Student: The target is an esterase/lipase family protein from Pseudomonadota: MTAIPKTRVLFVHGMGRSPLSGWPMLRQLKAAGFEVGCFGYFTSVESFSCIAERLARRIAEIAAQGEYILIGHSLGGVLIRAAVNSLPATVRLPAHVFLLGSPTRASRLAQRFGRNPVFRRLTGDCG
The starting binder is a nanobody: QVQLVESGGGLVRPGGSLRLSCAASGSSIILYILGWYRQAPGKQRELVARITPFGRTEYADSVKGRFTISRDNAKNAVYLQMNSLKPEDTAVYYCNAEDRLGGIYNYWGQGTQVTVSS

Structure prediction before any mutation:
Amino acid sequence: MTAIPKTRVLFVHGMGRSPLSGWPMLRQLKAAGFEVGCFGYFTSVESFSCIAERLARRIAEIAAQGEYILIGHSLGGVLIRAAVNSLPATVRLPAHVFLLGSPTRASRLAQRFGRNPVFRRLTGDCG
Amino acid sequence: QVQLVESGGGLVRPGGSLRLSCAASGSSIILYILGWYRQAPGKQRELVARITPFGRTEYADSVKGRFTISRDNAKNAVYLQMNSLKPEDTAVYYCNAEDRLGGIYNYWGQGTQVTVSS
């Protein structure tokens, strides 16, 4: 494609899903010349802020290597938003962000976050 | 859409304190970068304090140690505690909610006047 390093894609799965949920799409992206990766998490054992901080660190590592794209499904999109809004100013922002989900699910997810005990742990520290 | 309304401004003597409040309505601000900016007459608007969704803070050098930003996600609000106020802190203070992610979600309040004077 080009003489520069391949653009990286990081996929962040939705609640109750796994990194494998994006595999068909990621395989096609890999065949198209992207470097693809997944970010996994467990809401049952990690607070939202801990997951988002881990994601922010992973994003910072990827950003140091060049241009990148973020793809989030459902909760994964919310995590991406929180993580990107927490990056230091010196970190390269993503070239594109794709948020996958229906308007109905996105609306219910936003409402659920406002009342969800997992969401209320946003002030929890990664320990 | 998010609407922001500031309160708590006023006249205070040098060395005094004020607490600014910003109430948000319309949508939750829990995922936004929240901030306080100020603009003195004839000057450009400048960042005073910023707080991320996880609570990490950033302050202008001129206010470090004197001002404290905080957020209360349950009340959909952000605050600025201003201590040891100086005449140089006189300005209109604006609340801000920002999302860096691809969207142009950058909401401003109408401002509240802070005057530090003998």
Where do they meet?

Tutor: Mostly along the target's helices. With each chain numbered sequentially, the binder's L31 in CDR1 rests against target V78 and R81, while F54 in CDR2 covers target S49, A52, E53, A82 and S86. In CDR3, D99 forms a salt bridge with target R81, and L101 touches target R81, V84 and V97. All three loops meet target N85. These structures are predictions, and every binding verdict is computed from them rather than measured.

Student: What is your verdict on the first trial, F54→L with G102→E: a help, a hindrance, or neither?

Tutor: A large predicted help, so this becomes the incumbent, the design that further edits build on. Leucine keeps phenylalanine's partners except target A82, which binder L31 picks up, and binder R100 gains contact with target V84. E102 has no steady partner. The smaller side chain at 54 may let the loops settle better, but neither edit can be credited alone.

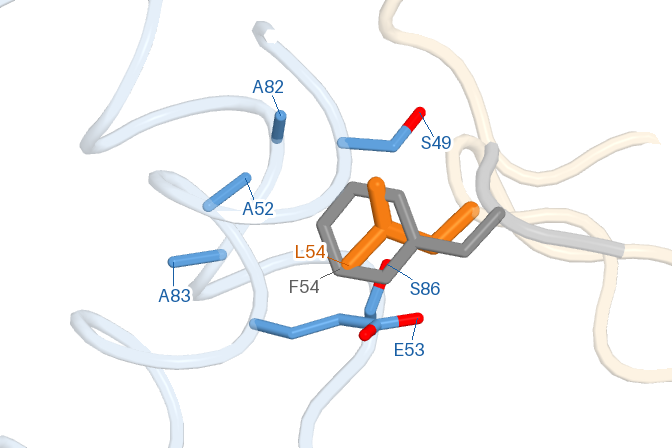
F54→L near target S49, A52, E53 and S86, with the old side chain gray, the new one orange and target residues blue. These views use one predicted model apiece and draw its polar contacts as dashes; a bond that most other predictions lack is treated as absent in the text.

Student: Tighter or looser binding after I33→N with R100→V?

Tutor: Much looser, by prediction, so both are dropped. N33 still touches target N85 and adds a hydrogen bond to its backbone, but V100 loses arginine's bonds to the backbone of target V84 and L87, and the binder shifts. Valine's side chain cannot donate hydrogen bonds, which may contribute.

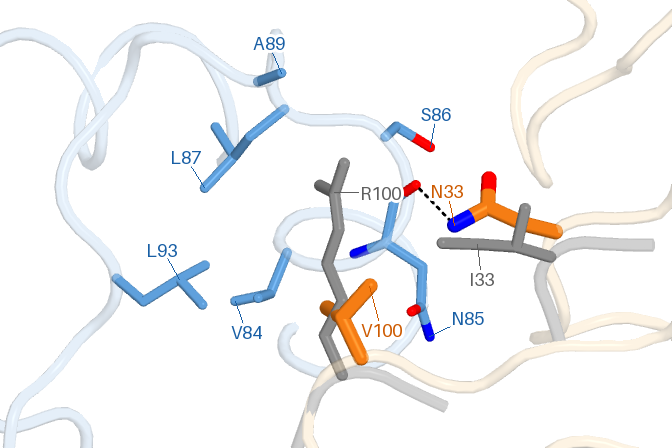
R100→V and I33→N beside target V84, N85 and L87.

Student: Is P53→L with D99→W an upgrade or a downgrade?

Tutor: A steep predicted downgrade. In the incumbent, P53 lies against target A82 and N85, while D99 engages target R81 and N85. The variant cannot be placed reliably, so added bulk and lost charge are only possible explanations.

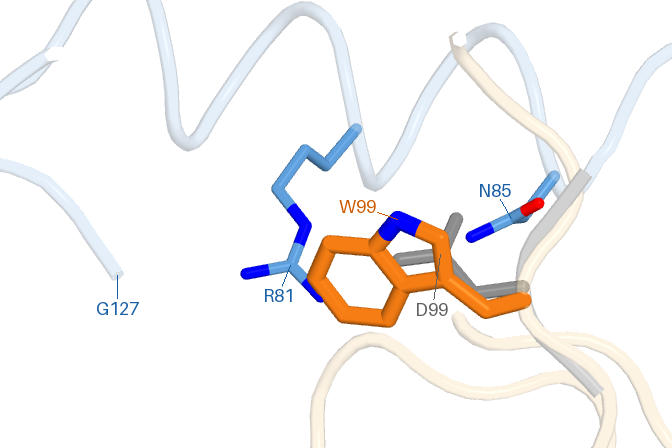
D99→W near target R81 and N85, overlaid on the incumbent's pose.

Student: Evaluate the effect of L101→D on affinity.

Tutor: Computed affinity falls sharply. Aspartate stays against target R81 but gives up target V84 and V97, and binder R100 also lets go of V84. Those valines probably want a nonpolar neighbour, even with a positive arginine close by.

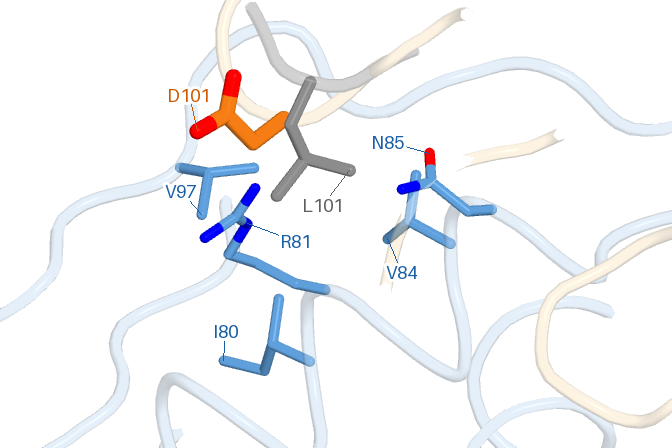
L101→D among target R81, V84 and V97.

Student: How does S28→P with Y105→I change affinity?

Tutor: Predicted affinity stays about the same, and the incumbent stands. Neither position holds the target steadily, before or after. Elsewhere, binder R56 gains a bond to the backbone of target S86, while binder L31 and R100 lose target A82 and V84 respectively. These changes may offset each other.

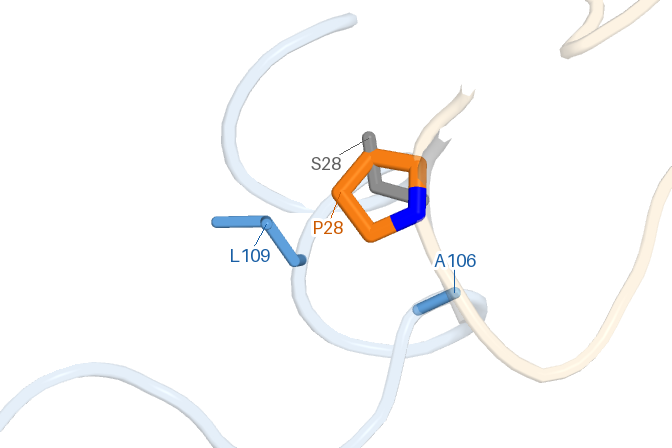
S28→P with target A106 and L109, the old binder overlaid on the new pose.

Student: Would you call I33→F with R100→E a help, a hindrance, or neither?

Tutor: A major predicted hindrance, with no dependable bound arrangement. The edits put a ring where I33 meets target N85, and reverse the charge where R100 bonds to the backbone of target V84 and L87. Backbone carbonyls suit arginine better than glutamate, though either edit could be responsible.

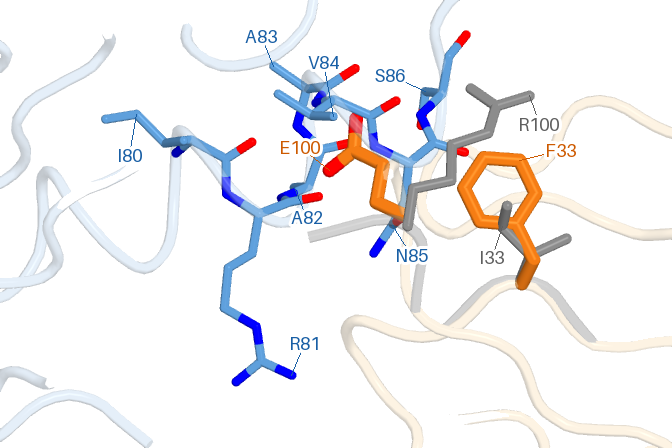
R100→E and I33→F near target V84 and N85, overlaid on the incumbent's pose.

Student: Tighter or looser after R100→S alone?

Tutor: Far looser, as modelled. Serine keeps the hydrogen bond from its own backbone to target N85, but loses target V84 and L87. That backbone bond is apparently not enough, so arginine's side chain seems to matter.

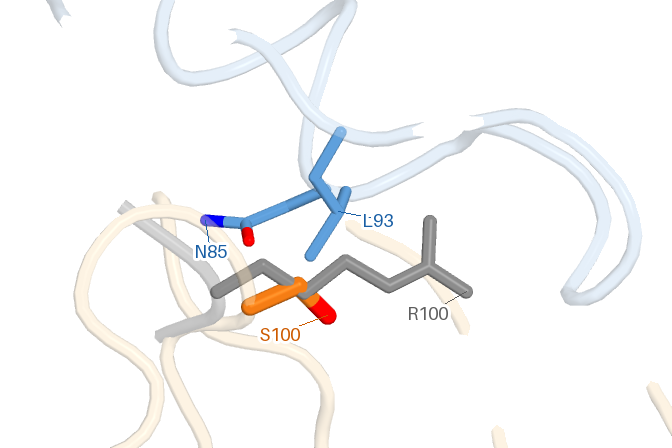
R100→S with target N85 and L93, the old binder overlaid on the new pose.

Student: Is R100→L an upgrade or a downgrade?

Tutor: A large predicted downgrade. No trustworthy placement shows what replaces arginine's contacts with target V84, N85 and L87. Taken with serine, this suggests that nonpolar bulk cannot stand in for arginine's reach or charged tip.

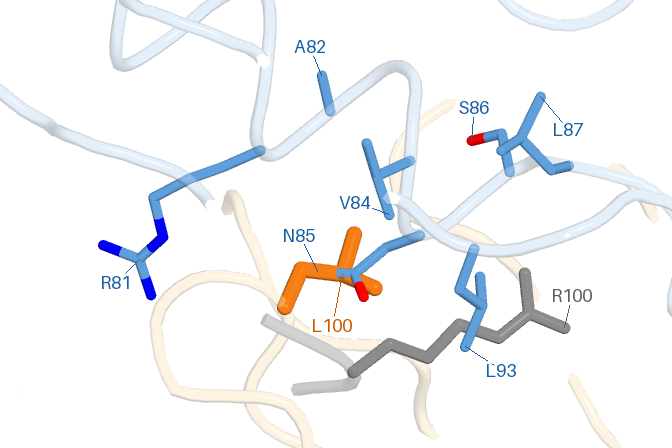
R100→L near target V84, N85 and L87, overlaid on the incumbent's pose.

Student: Evaluate the effect of D99→H on affinity.

Tutor: Expected affinity drops steeply. Aspartate pairs with target R81 and hydrogen-bonds to target N85. Histidine is larger and mostly neutral, so it probably suits that spot poorly, although its contacts are too uncertain to describe.

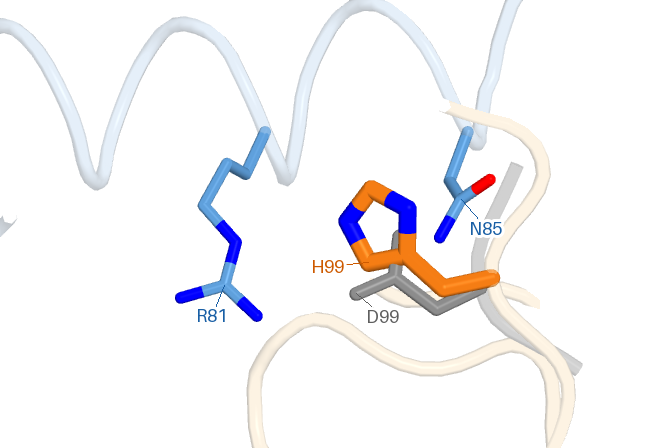
D99→H beside target R81 and N85.

Student: How does L101→V change affinity?

Tutor: It raises predicted affinity, giving a new incumbent. Valine keeps leucine's contacts with target R81, V84 and V97, and its compact shape may fit better. Yet binder R100 loses its hold on target V84 and L87, so the contacts don't explain the gain, and those bonds cannot be arginine's whole value.

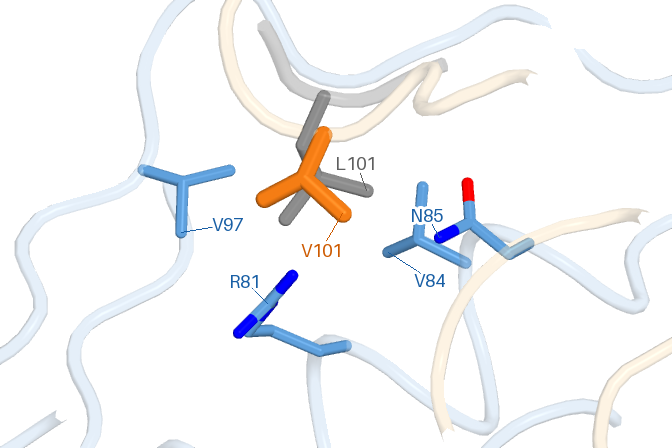
L101→V with target R81, V84 and V97, the old binder overlaid on the new pose.

Student: Your verdict on L31→M with I33→T: help, hindrance, or neither?

Tutor: A strong predicted hindrance. Methionine keeps leucine's contacts with target V78, R81, A82 and N85. Threonine trades isoleucine's packing against N85 for a bond to its backbone, and binder R100 loses a contact the incumbent makes with target L93. Position 33 may prefer nonpolar packing, but this pair cannot establish that.

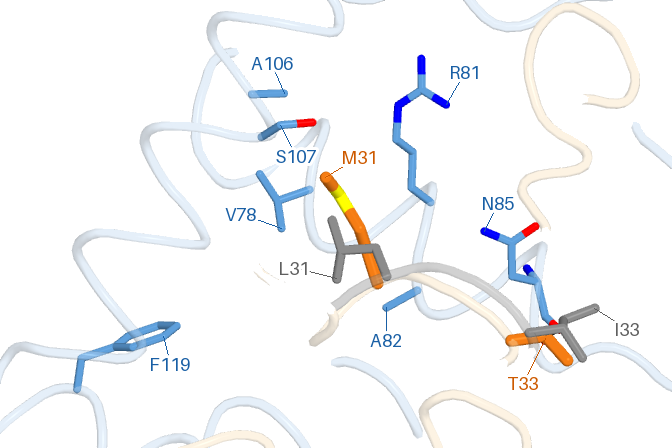
L31→M and I33→T near target V78, R81, A82 and N85.

Student: Tighter or looser after L54→F with E102→L?

Tutor: Looser in the prediction. The binder shifts, and F54 gains target F48, S49 and A82 while leaving E53 and S86. Whereas E102 only grazes target V97 and L99, L102 leans on target R81. New nonpolar contacts evidently don't guarantee a better fit.

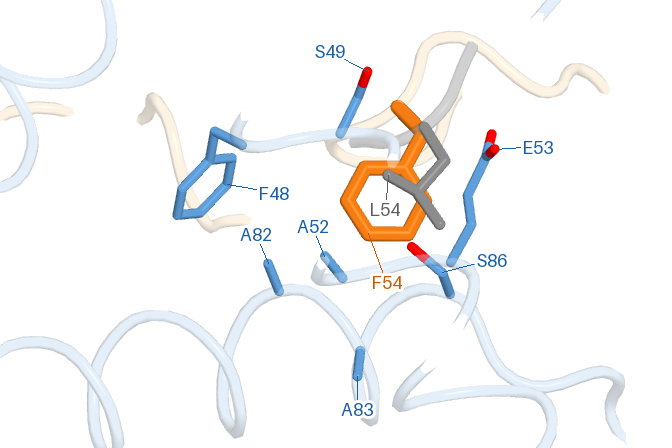
L54→F among target F48, S49, A52 and A82.

Student: Is Y32→P with G55→A an upgrade or a downgrade?

Tutor: A predicted upgrade, and both edits join the incumbent. Y32 brushes target R81 and N85, P32 brushes only N85, and position 55 has no steady partner either way. The pose changes, moving binder L31 off target V78 and R81 and onto F48. Both edits restrict backbone freedom, so loop shape may be the reason.

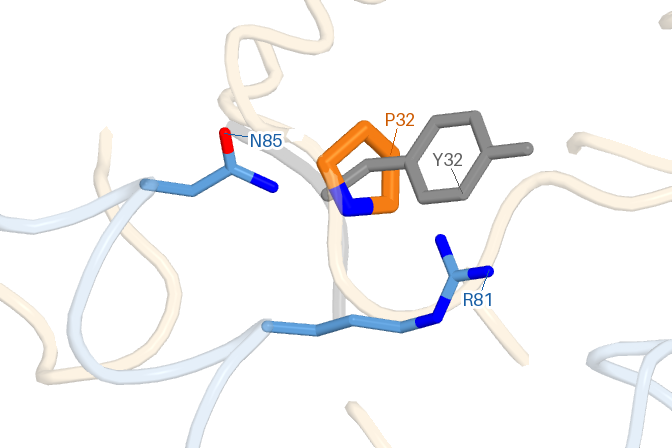
Y32→P beside target R81 and N85.

Student: Evaluate the effect of L54→F with V101→A.

Tutor: Modelled affinity decreases greatly. F54 loses target E53 and the backbone hydrogen bond to target S86, which binder T52 also leaves. A101 keeps only target R81, presumably being too short to reach V84 and V97. Either loss could matter.

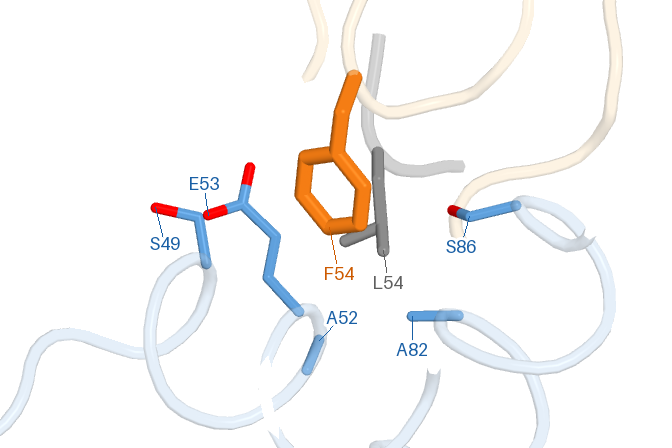
L54→F near target S49, A52, E53 and S86.

Student: How does R100→Y with V101→I change affinity?

Tutor: It lowers predicted affinity considerably. Position 100 still meets target N85 and L93, and 101 still meets target R81, V84 and V97. Binder L31 loses target F48, but the contacts otherwise leave so large a drop unexplained. Losing arginine is a plausible cause, given the earlier trials.

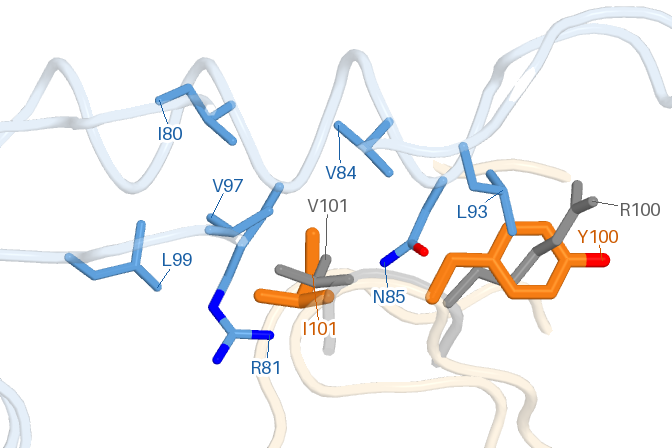
V101→I and R100→Y among target V84, N85, L93 and V97.

Student: Is L54→E a help, a hindrance, or neither?

Tutor: A large computed hindrance. Leucine spans target S49, A52, E53 and S86, whereas glutamate only touches A52 and hydrogen-bonds to S86. It probably suffers from reduced packing and from bringing a negative charge near target E53.

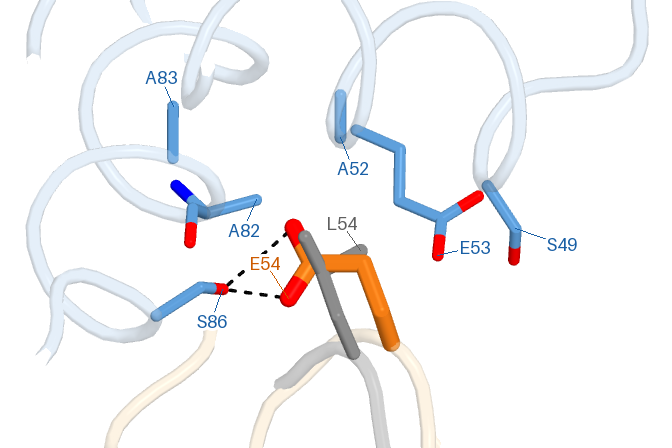
L54→E beside target A52, E53 and S86.

Student: Tighter or looser after I30→Q?

Tutor: Neither, really, as predicted, so the incumbent keeps I30. Isoleucine rests on target R81, while glutamine merely skims R81 and N85. That contact appears to contribute little.

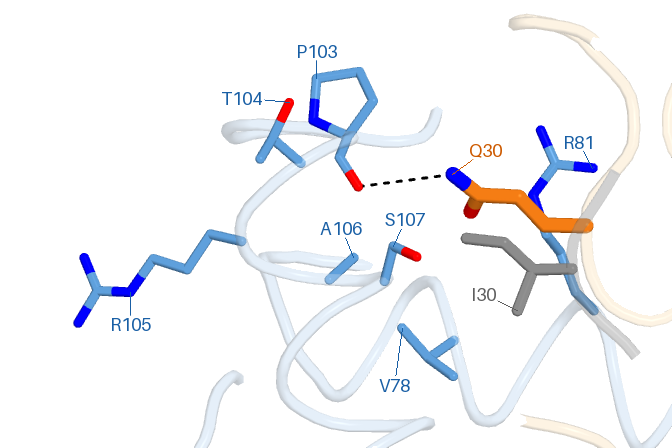
I30→Q near target V78, R81 and R105.

Student: Is L54→I with D99→Y an upgrade or a downgrade?

Tutor: A severe predicted downgrade. I54 loses target S49 and the backbone bond to target S86. Y99 hardly reaches target R81 and N85, forfeiting aspartate's hydrogen bond to N85. This agrees with the histidine trial at 99, though isoleucine may share the blame.

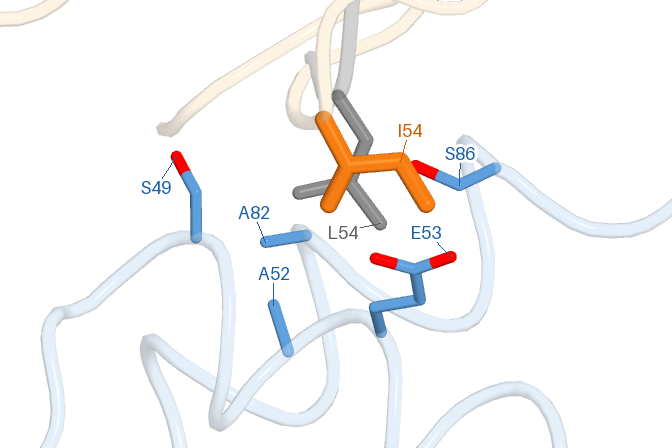
L54→I among target S49, A52, E53 and S86.

Student: Which design is best overall?

Tutor: The incumbent carrying Y32→P, F54→L, G55→A, L101→V and G102→E, predicted to bind far better than the start: QVQLVESGGGLVRPGGSLRLSCAASGSSIILPILGWYRQAPGKQRELVARITPLARTEYADSVKGRFTISRDNAKNAVYLQMNSLKPEDTAVYYCNAEDRVEGIYNYWGQGTQVTVSS

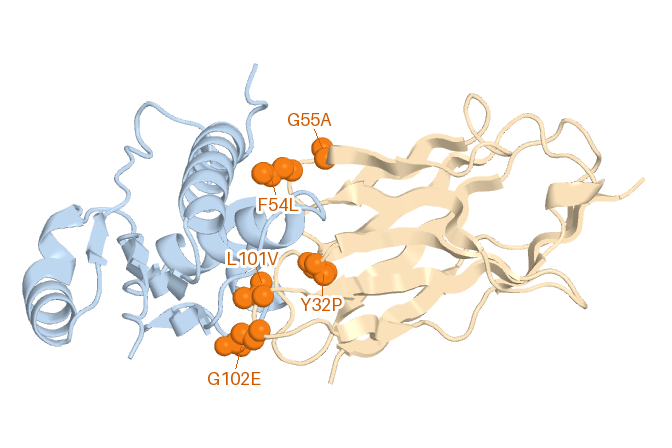
The final complex, with the target pale blue, the binder pale orange and side chains that differ from the start as orange spheres.

Student: What does this target want from a binder?

Tutor: The predictions favor surrounding target N85, with hydrogen bonds from binder D99 and the backbones of L31 and R100, plus packing from I33 and P53. They favor aspartate at 99 and arginine at 100, where even single replacements do badly. The case for keeping 31, 33 and 53 rests only on paired edits.

On either side, they favor modest nonpolar side chains: valine at binder 101 against target R81, V84 and V97, and leucine at binder 54 across target S49, A52, E53 and S86. Proline at 32 and alanine at 55 are favored as a pair, while binder positions 28, 30 and 105 seem tolerant. They argue against acidic residues at 54 or 101 and, less certainly, against a ring at 54, a polar residue at 33, or trimming 101 to alanine.